# Reading a Binder Interface, One Mutation at a Time

F33 is the only aromatic residue in the patch of target surface studied here. Around it lie the nonpolar L15, L29, I36, L69 and V70, and at the patch's edge the surface turns polar, with T19, G20, D22 and S25. The target is an HPt (histidine-containing phosphotransfer) domain protein from Glaciimonas; such domains pass phosphoryl groups along bacterial signaling chains.

Every structure and every verdict on binding below is computed, not measured.

Target sequence: MNQANSYIYIDPLVLFNATGGDIESFRSLSHTFLEIAPPMFERLKTAILVGDAKLIGREIHSFRGTTALVGAIQLTSSLVELEQLVQDQGVSYLAQHIGKLWLLFCLVTQEVKDSIMYFQGDLG

The binder is a 68-residue minibinder.

Starting binder sequence: MRYTDRELIRALRRLRRAIRRAPSGREYRRIIRRLERMIRNPDLSEFQKALVANLLQEAIRKLEAEAA

In the starting model, the binder's F47 sits on helix 3 and reaches into the nonpolar patch, touching F33 and seven other target residues. L51 and I9 pack nearby on A18 and L69. On helix 1, D5 lies against A68, while R16 and R20 hydrogen-bond to the target's backbone around G20. S45 bonds to T66, and N54 to S25.

Each mutant is built on the running best and replaces it only if predicted to bind better. Try guessing each answer before reading on.

## R16Y with D43A

Does pairing R16Y on helix 1 with D43A in a loop leave binding intact?

Result: No, it is predicted to impair binding badly, and the starting design remains the running best. R16 hydrogen-bonds to the backbone of the target's A18 and T19, whereas D43 only grazes H61. The mutant's model gives no dependable placement for either new residue. Losing arginine's charge is a likely cause, but the pair leaves the blame unassigned.

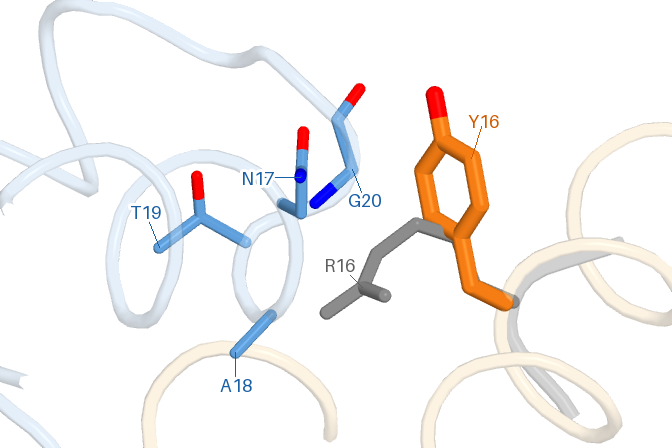
Close-up of R16Y laid onto the earlier design's pose, with the old side chain gray, the new one orange and the target's N17, A18, T19 and G20 blue. Dashes in these pictures mark polar contacts in a single prediction; the discussion ignores those that don't recur across predictions.

## N54D

Does the binder bind the target better with N54D, on helix 3?

Result: No, worse, by prediction; the mutation is dropped. N54 hydrogen-bonds to the target's S25 and packs on L29. D54 is close in size but negatively charged, and its contacts can't be read reliably. The added charge probably suits this spot less well than the neutral amide.

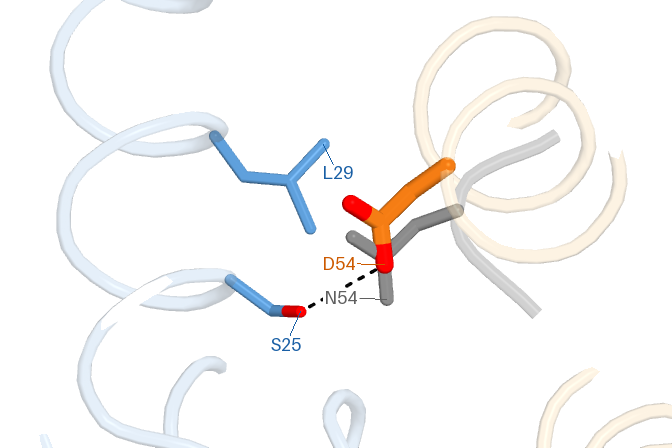
Close-up of N54D with the target's S25 and L29.

## I9V

Does I9V, on helix 1, give this binder better affinity for the target than the running best has?

Result: No, about equal predicted affinity, so I9 stays. I9 packs on the target's A18 and L69; V9 touches the same two residues more lightly. Valine is slightly smaller but just as nonpolar, which may be why so little changes.

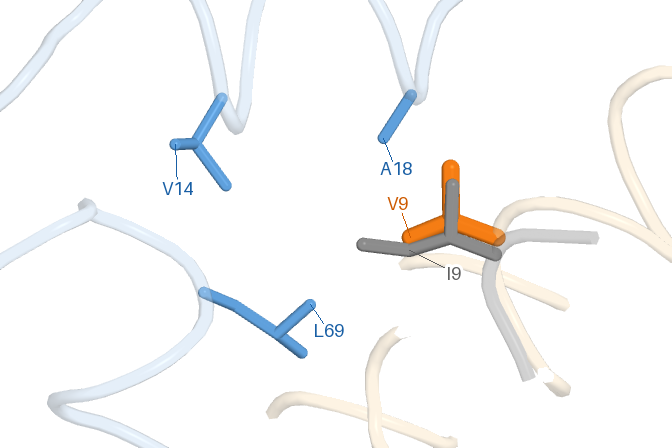
Close-up of I9V with the target's V14, A18 and L69.

## R16Y

Does R16Y, now on its own, cost us anything in binding to the target?

Result: Yes, much of the predicted binding is lost, and the running best stands. The arginine's bonds to the backbone of A18 and T19, and its packing on T19 and G20, give way to a tyrosine whose position the model can't settle. This mutation alone is enough for a large loss. Tyrosine is polar at its tip but uncharged, so it probably can't stand in for arginine here.

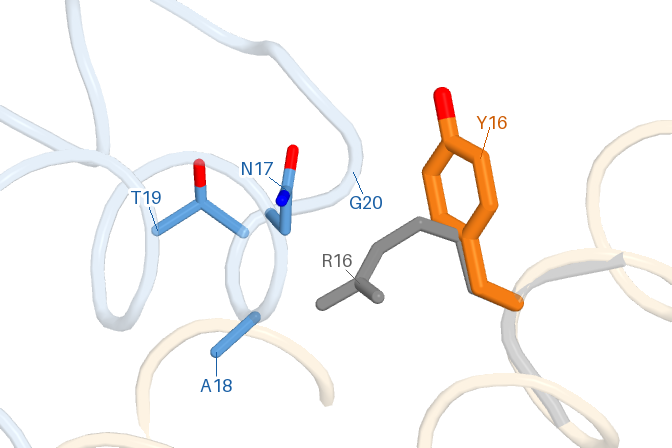
Close-up of R16Y laid onto the earlier design's pose, with the target's N17, A18, T19 and G20.

## S45T with N54D

With respect to the target, would you kindly let me know whether the mutant joining S45T, in the loop, to N54D is predicted to be an improvement on the running best?

Result: No, a large step backward; neither mutation is kept. S45 packs on the target's S62 and hydrogen-bonds to T66, and N54 bonds to S25. Neither replacement has a trustworthy set of contacts. N54D is already predicted to be harmful alone, so S45T may add to the damage, though nothing here tests it separately.

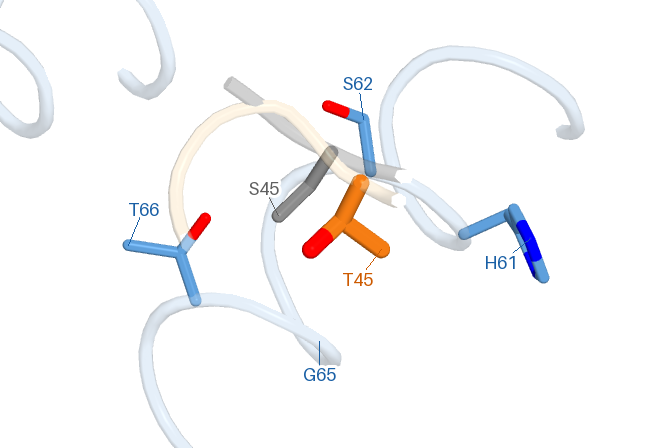
Close-up of S45T with the target's H61, S62, G65 and T66.

## D5R

Does D5R, near the start of helix 1, leave binding intact?

Result: No, it is expected to impair binding, and D5 stays. D5 packs on the target's A68. R5 is much longer and positively charged, and the model is unsure where it goes. So large a charged group probably sits poorly beside a small nonpolar residue.

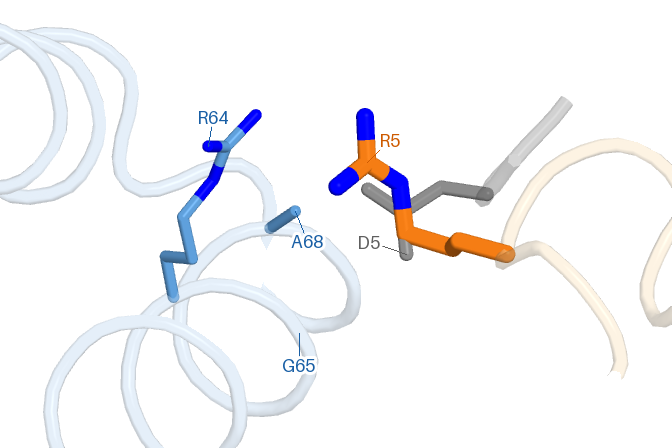
Close-up of D5R with the target's R64, G65 and A68.

## D5P with A50G

Does the binder bind the target better with D5P on helix 1 and A50G on helix 3?

Result: No, much worse, by prediction, and the running best is unchanged. D5 packs on A68, while A50 has only slight contact with L29 and T32. Neither new residue is placed with confidence. Proline and glycine both tend to weaken helices, so the binder's own shape may suffer, but the two effects can't be separated.

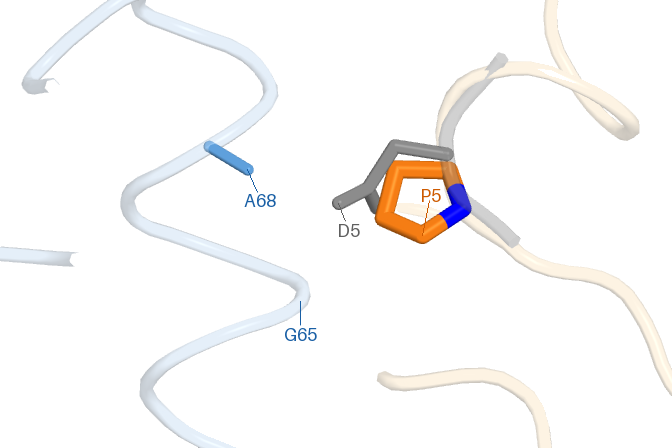
Close-up of D5P laid onto the earlier design's pose, with the target's G65 and A68.

## D43Y with S45T

Do D43Y and S45T, two loop mutations, give this binder better affinity for the target than the running best has?

Result: No, poorer predicted affinity, and both are set aside. D43 merely brushes H61, while S45 packs on S62 and bonds to T66. The model offers no firm contacts for Y43 or T45. Both replacements are bulkier, so crowding is possible, but which one matters is unknown.

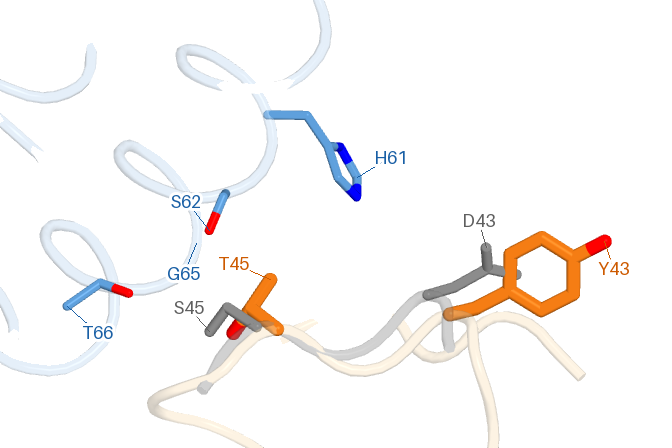
Close-up of S45T and D43Y with the target's H61, S62, G65 and T66.

## R16N

Does R16N cost us anything in binding to the target?

Result: Yes, a large share of the predicted binding goes, and R16 is retained. Asparagine can form hydrogen bonds, yet no reliable contact with A18, T19 or G20 replaces the arginine's. It is shorter and uncharged, so polarity alone is probably not enough here.

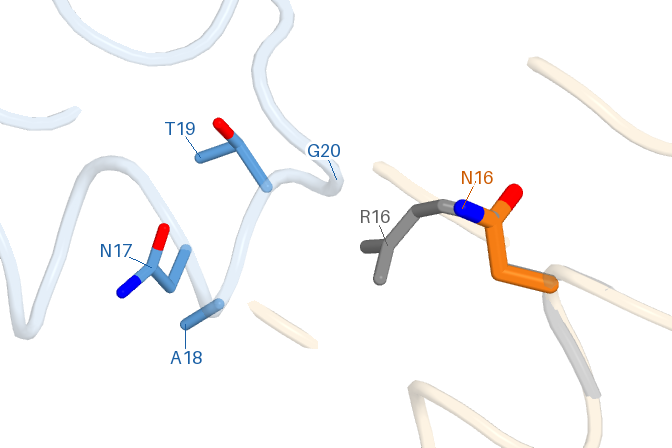
Close-up of R16N laid onto the earlier design's pose, with the target's N17, A18, T19 and G20.

## F47A with L51Y

Might the mutant carrying F47A and L51Y, both on helix 3, be predicted to improve on the running best against this target?

Result: No, it is a long step backward, and neither mutation is adopted. F47 touches L15, L29, T32, F33, I36, T66, L69 and V70; L51 packs on A18 and L69. The new residues can't be placed with confidence. Alanine is too small to fill phenylalanine's space, a likely cause, though L51Y may share it.

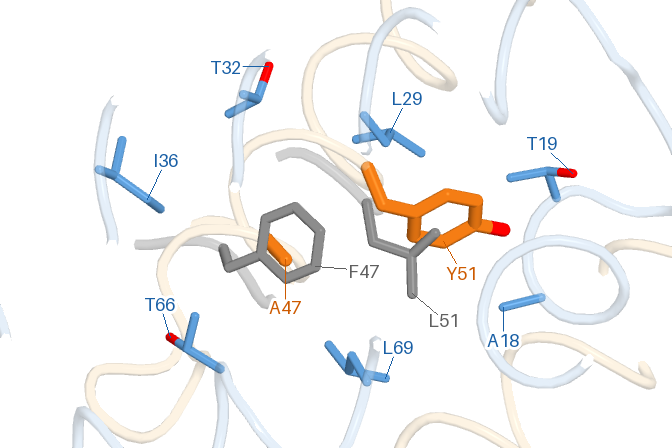
Close-up of F47A and L51Y laid onto the earlier design's pose, with the target's A18, T19, L29, T32, I36, T66 and L69.

## D5K

Does D5K leave binding intact?

Result: No, it is predicted to impair binding severely, so D5 remains. The aspartate's packing on A68 is replaced by a lysine with no settled position. As with D5R, a long, positively charged side chain seems a poor match for this spot.

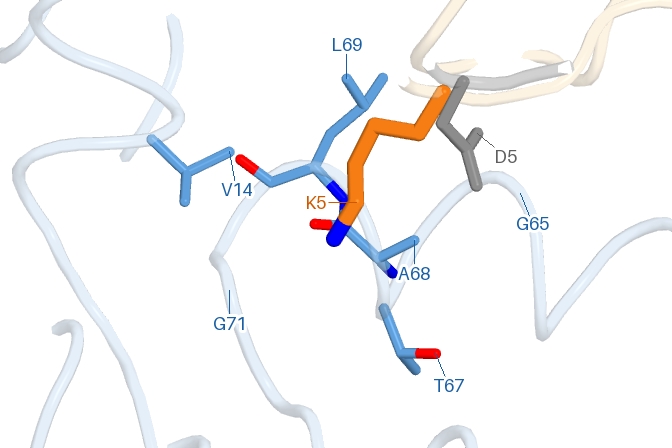
Close-up of D5K laid onto the earlier design's pose, with the target's V14, G65, T67, A68, L69 and G71.

## D5N with R13D

Does the binder bind the target better with D5N and R13D, both on helix 1?

Result: Yes, better, by prediction, and this mutant becomes the running best. D5 packed on A68; N5 packs on L69 and its side chain hydrogen-bonds to the backbone of G65. R13 had only faint contact with N17, and D13 has no steady contact. Elsewhere, N54 now also packs on S25, while S45 loses S62 and T66, and I9 loses L69. The new bond from a neutral, polar side chain may help, but R13D's share is unknown.

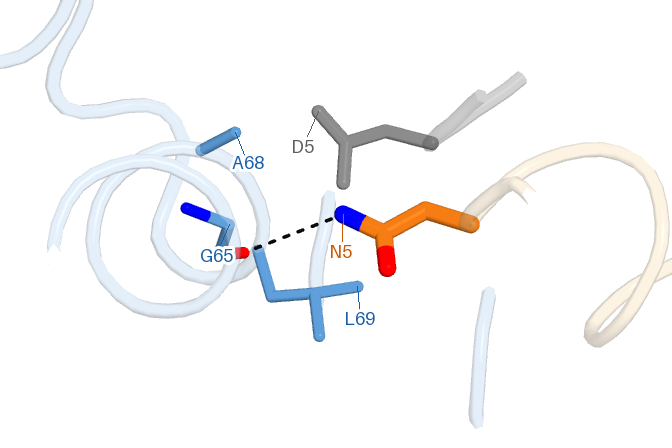
Close-up of D5N with the target's G65, A68 and L69.

## R17E with E66A

Do R17E, on helix 1, and E66A, near the end of helix 3, give this binder better affinity for the target than the running best has?

Result: Yes, better predicted affinity, and both mutations are carried forward. Neither position has steady contact with the target before or after, so the contacts don't explain the gain, nor can it be assigned to one mutation.

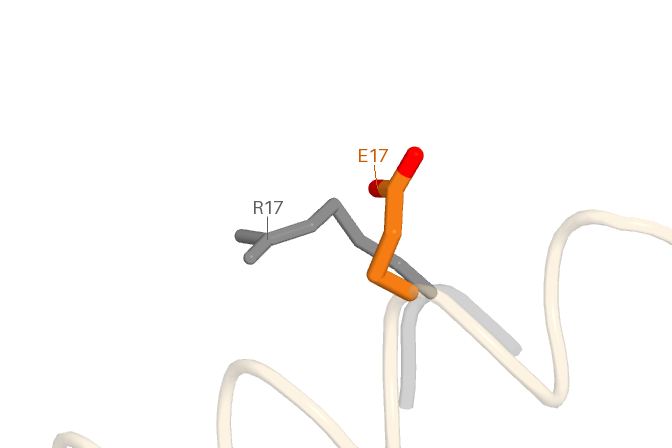
Close-up of R17E, with no target residue close enough to be drawn.

## F47W with A50S

Does the F47W and A50S pair cost us anything in binding to the target?

Result: Yes, the predicted loss is large, and the running best holds its place. F47 still packs on L15, L29, T32, F33, I36, T66 and L69, with A50 lightly touching L29 and T32. Neither W47 nor S50 gets a dependable position. Tryptophan is aromatic too, but larger, so it may not fit the same space; A50S could also contribute.

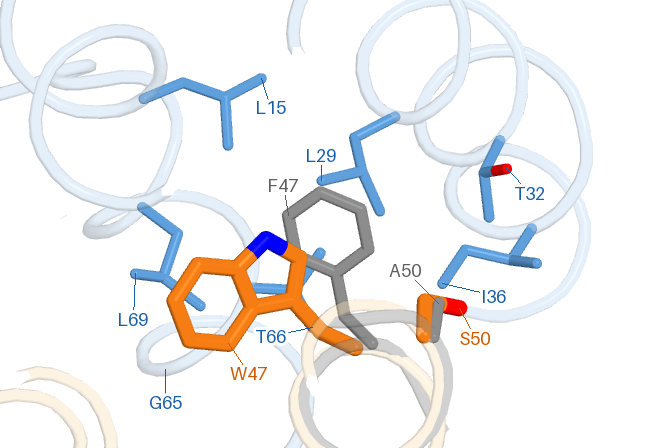
Close-up of F47W and A50S laid onto the earlier design's pose, with the target's L15, L29, T32, I36, G65, T66 and L69.

## F47D with A50E

Is the mutant with F47D and A50E predicted to be an improvement on the running best against this target?

Result: No, a big step backward, and both are rejected. The phenylalanine's broad nonpolar contacts and A50's light touch on L29 and T32 are replaced by two acids the model can't place firmly. Negative charges are probably unwelcome against so nonpolar a surface, whichever does more harm.

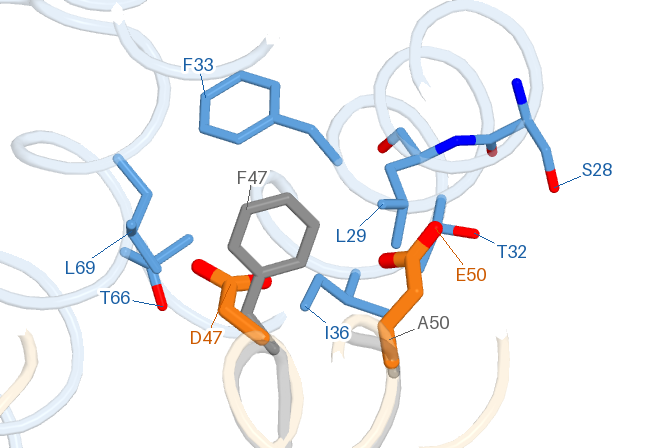
Close-up of F47D and A50E laid onto the earlier design's pose, with the target's S28, L29, T32, F33, I36, T66 and L69.

## R16S with L51E

Do R16S on helix 1 and L51E on helix 3 leave binding intact?

Result: No, together they are predicted to impair it heavily, and the running best stays. R16 holds the backbone of A18 and T19, and L51 packs on A18. No clear contacts emerge for S16 or E51. The pair removes a positive charge and puts a negative one in a nonpolar spot; either could hurt.

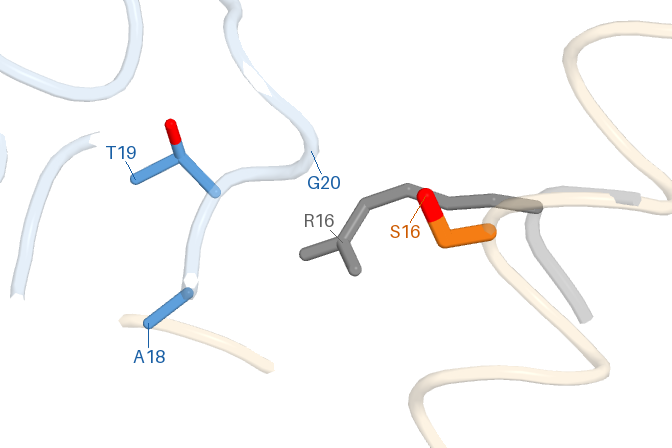
Close-up of R16S and L51E laid onto the earlier design's pose, with the target's A18, T19 and G20.

## F47V with L51F

Does the binder bind the target better with F47V and L51F?

Result: No, far worse, by prediction, and neither is kept. F47's wide packing and L51's contact with A18 both give way to uncertain placements. Both new residues are nonpolar, so greasiness alone doesn't seem to suffice; size probably matters too, though the two changes can't be told apart.

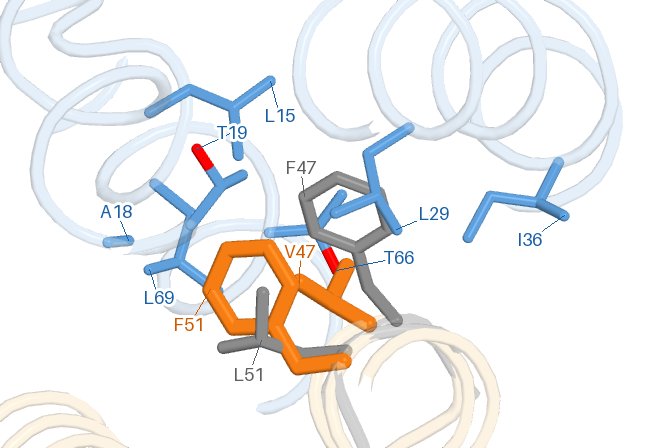
Close-up of F47V and L51F laid onto the earlier design's pose, with the target's L15, A18, T19, L29, I36, T66 and L69.

## E58K

Does E58K, on helix 3, give this binder better affinity for the target than the running best has?

Result: Yes, much better predicted affinity, and K58 joins the running best. E58 had no steady contact with the target; K58 forms a salt bridge with D22. The likely reason is simple: lysine's positive charge attracts the aspartate's negative one, which glutamate could not do. Since this is a single mutation, the gain is its own.

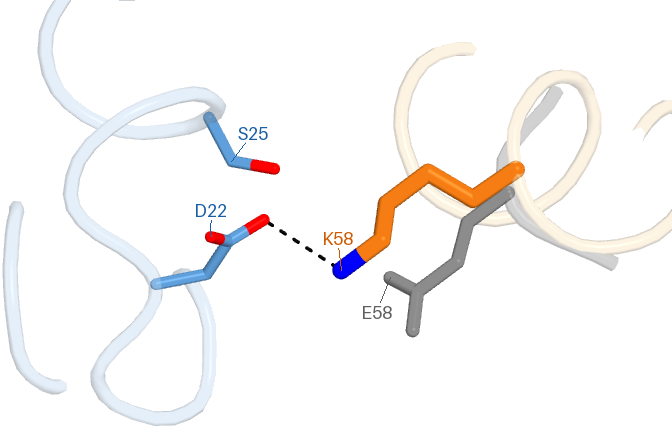
Close-up of E58K with the target's D22 and S25.

## The best design

The last mutant is the best overall, predicted to bind far better than the start. It carries D5N, R13D, R17E, E58K and E66A.

Final binder sequence: MRYTNRELIRALDRLREAIRRAPSGREYRRIIRRLERMIRNPDLSEFQKALVANLLQKAIRKLEAAAA

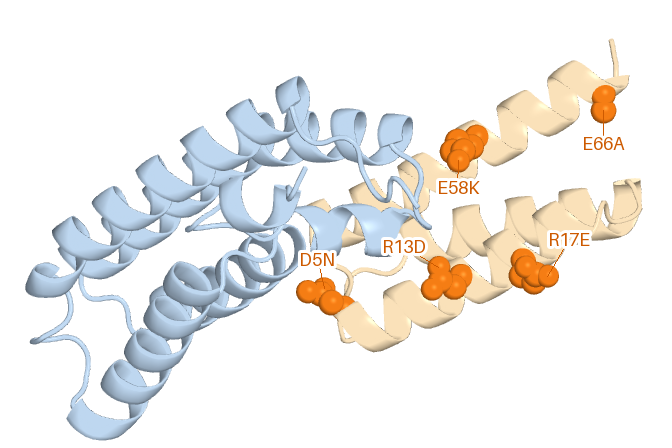
The whole final complex, with the target pale blue, the binder pale orange and the side chains that differ from the start shown as orange spheres.

## What this target wants from a binder

The predictions favor a large nonpolar side chain at the center, with charged and polar ones around it. At position 47, they favor phenylalanine against L15, L29, F33, I36 and L69. Alanine, valine, tryptophan and aspartate all do far worse there, though always alongside a second mutation. Leucine at 51 is best kept for the same reason, with the same doubt. Position 9 is more forgiving: isoleucine and valine come out level.

At position 16, keep arginine for the backbone of A18 and T19. Tyrosine and asparagine each cost a great deal alone, and serine fails in company. At position 58, lysine is the clearest gain, because it pairs with D22; avoid an acid there.

Position 5 favors a short polar residue. Asparagine, which reaches the backbone of G65, arrives in a better design, though R13D comes with it. Avoid arginine and lysine there, and probably proline. At 54, asparagine is preferred to aspartate beside S25. Serine at 45 is a weaker case: threonine appears only in losing pairs, yet the best design manages without steady contacts from S45.

Finally, R17E and E66A come with a gain that no contact explains, so treat them as an observation rather than a rule.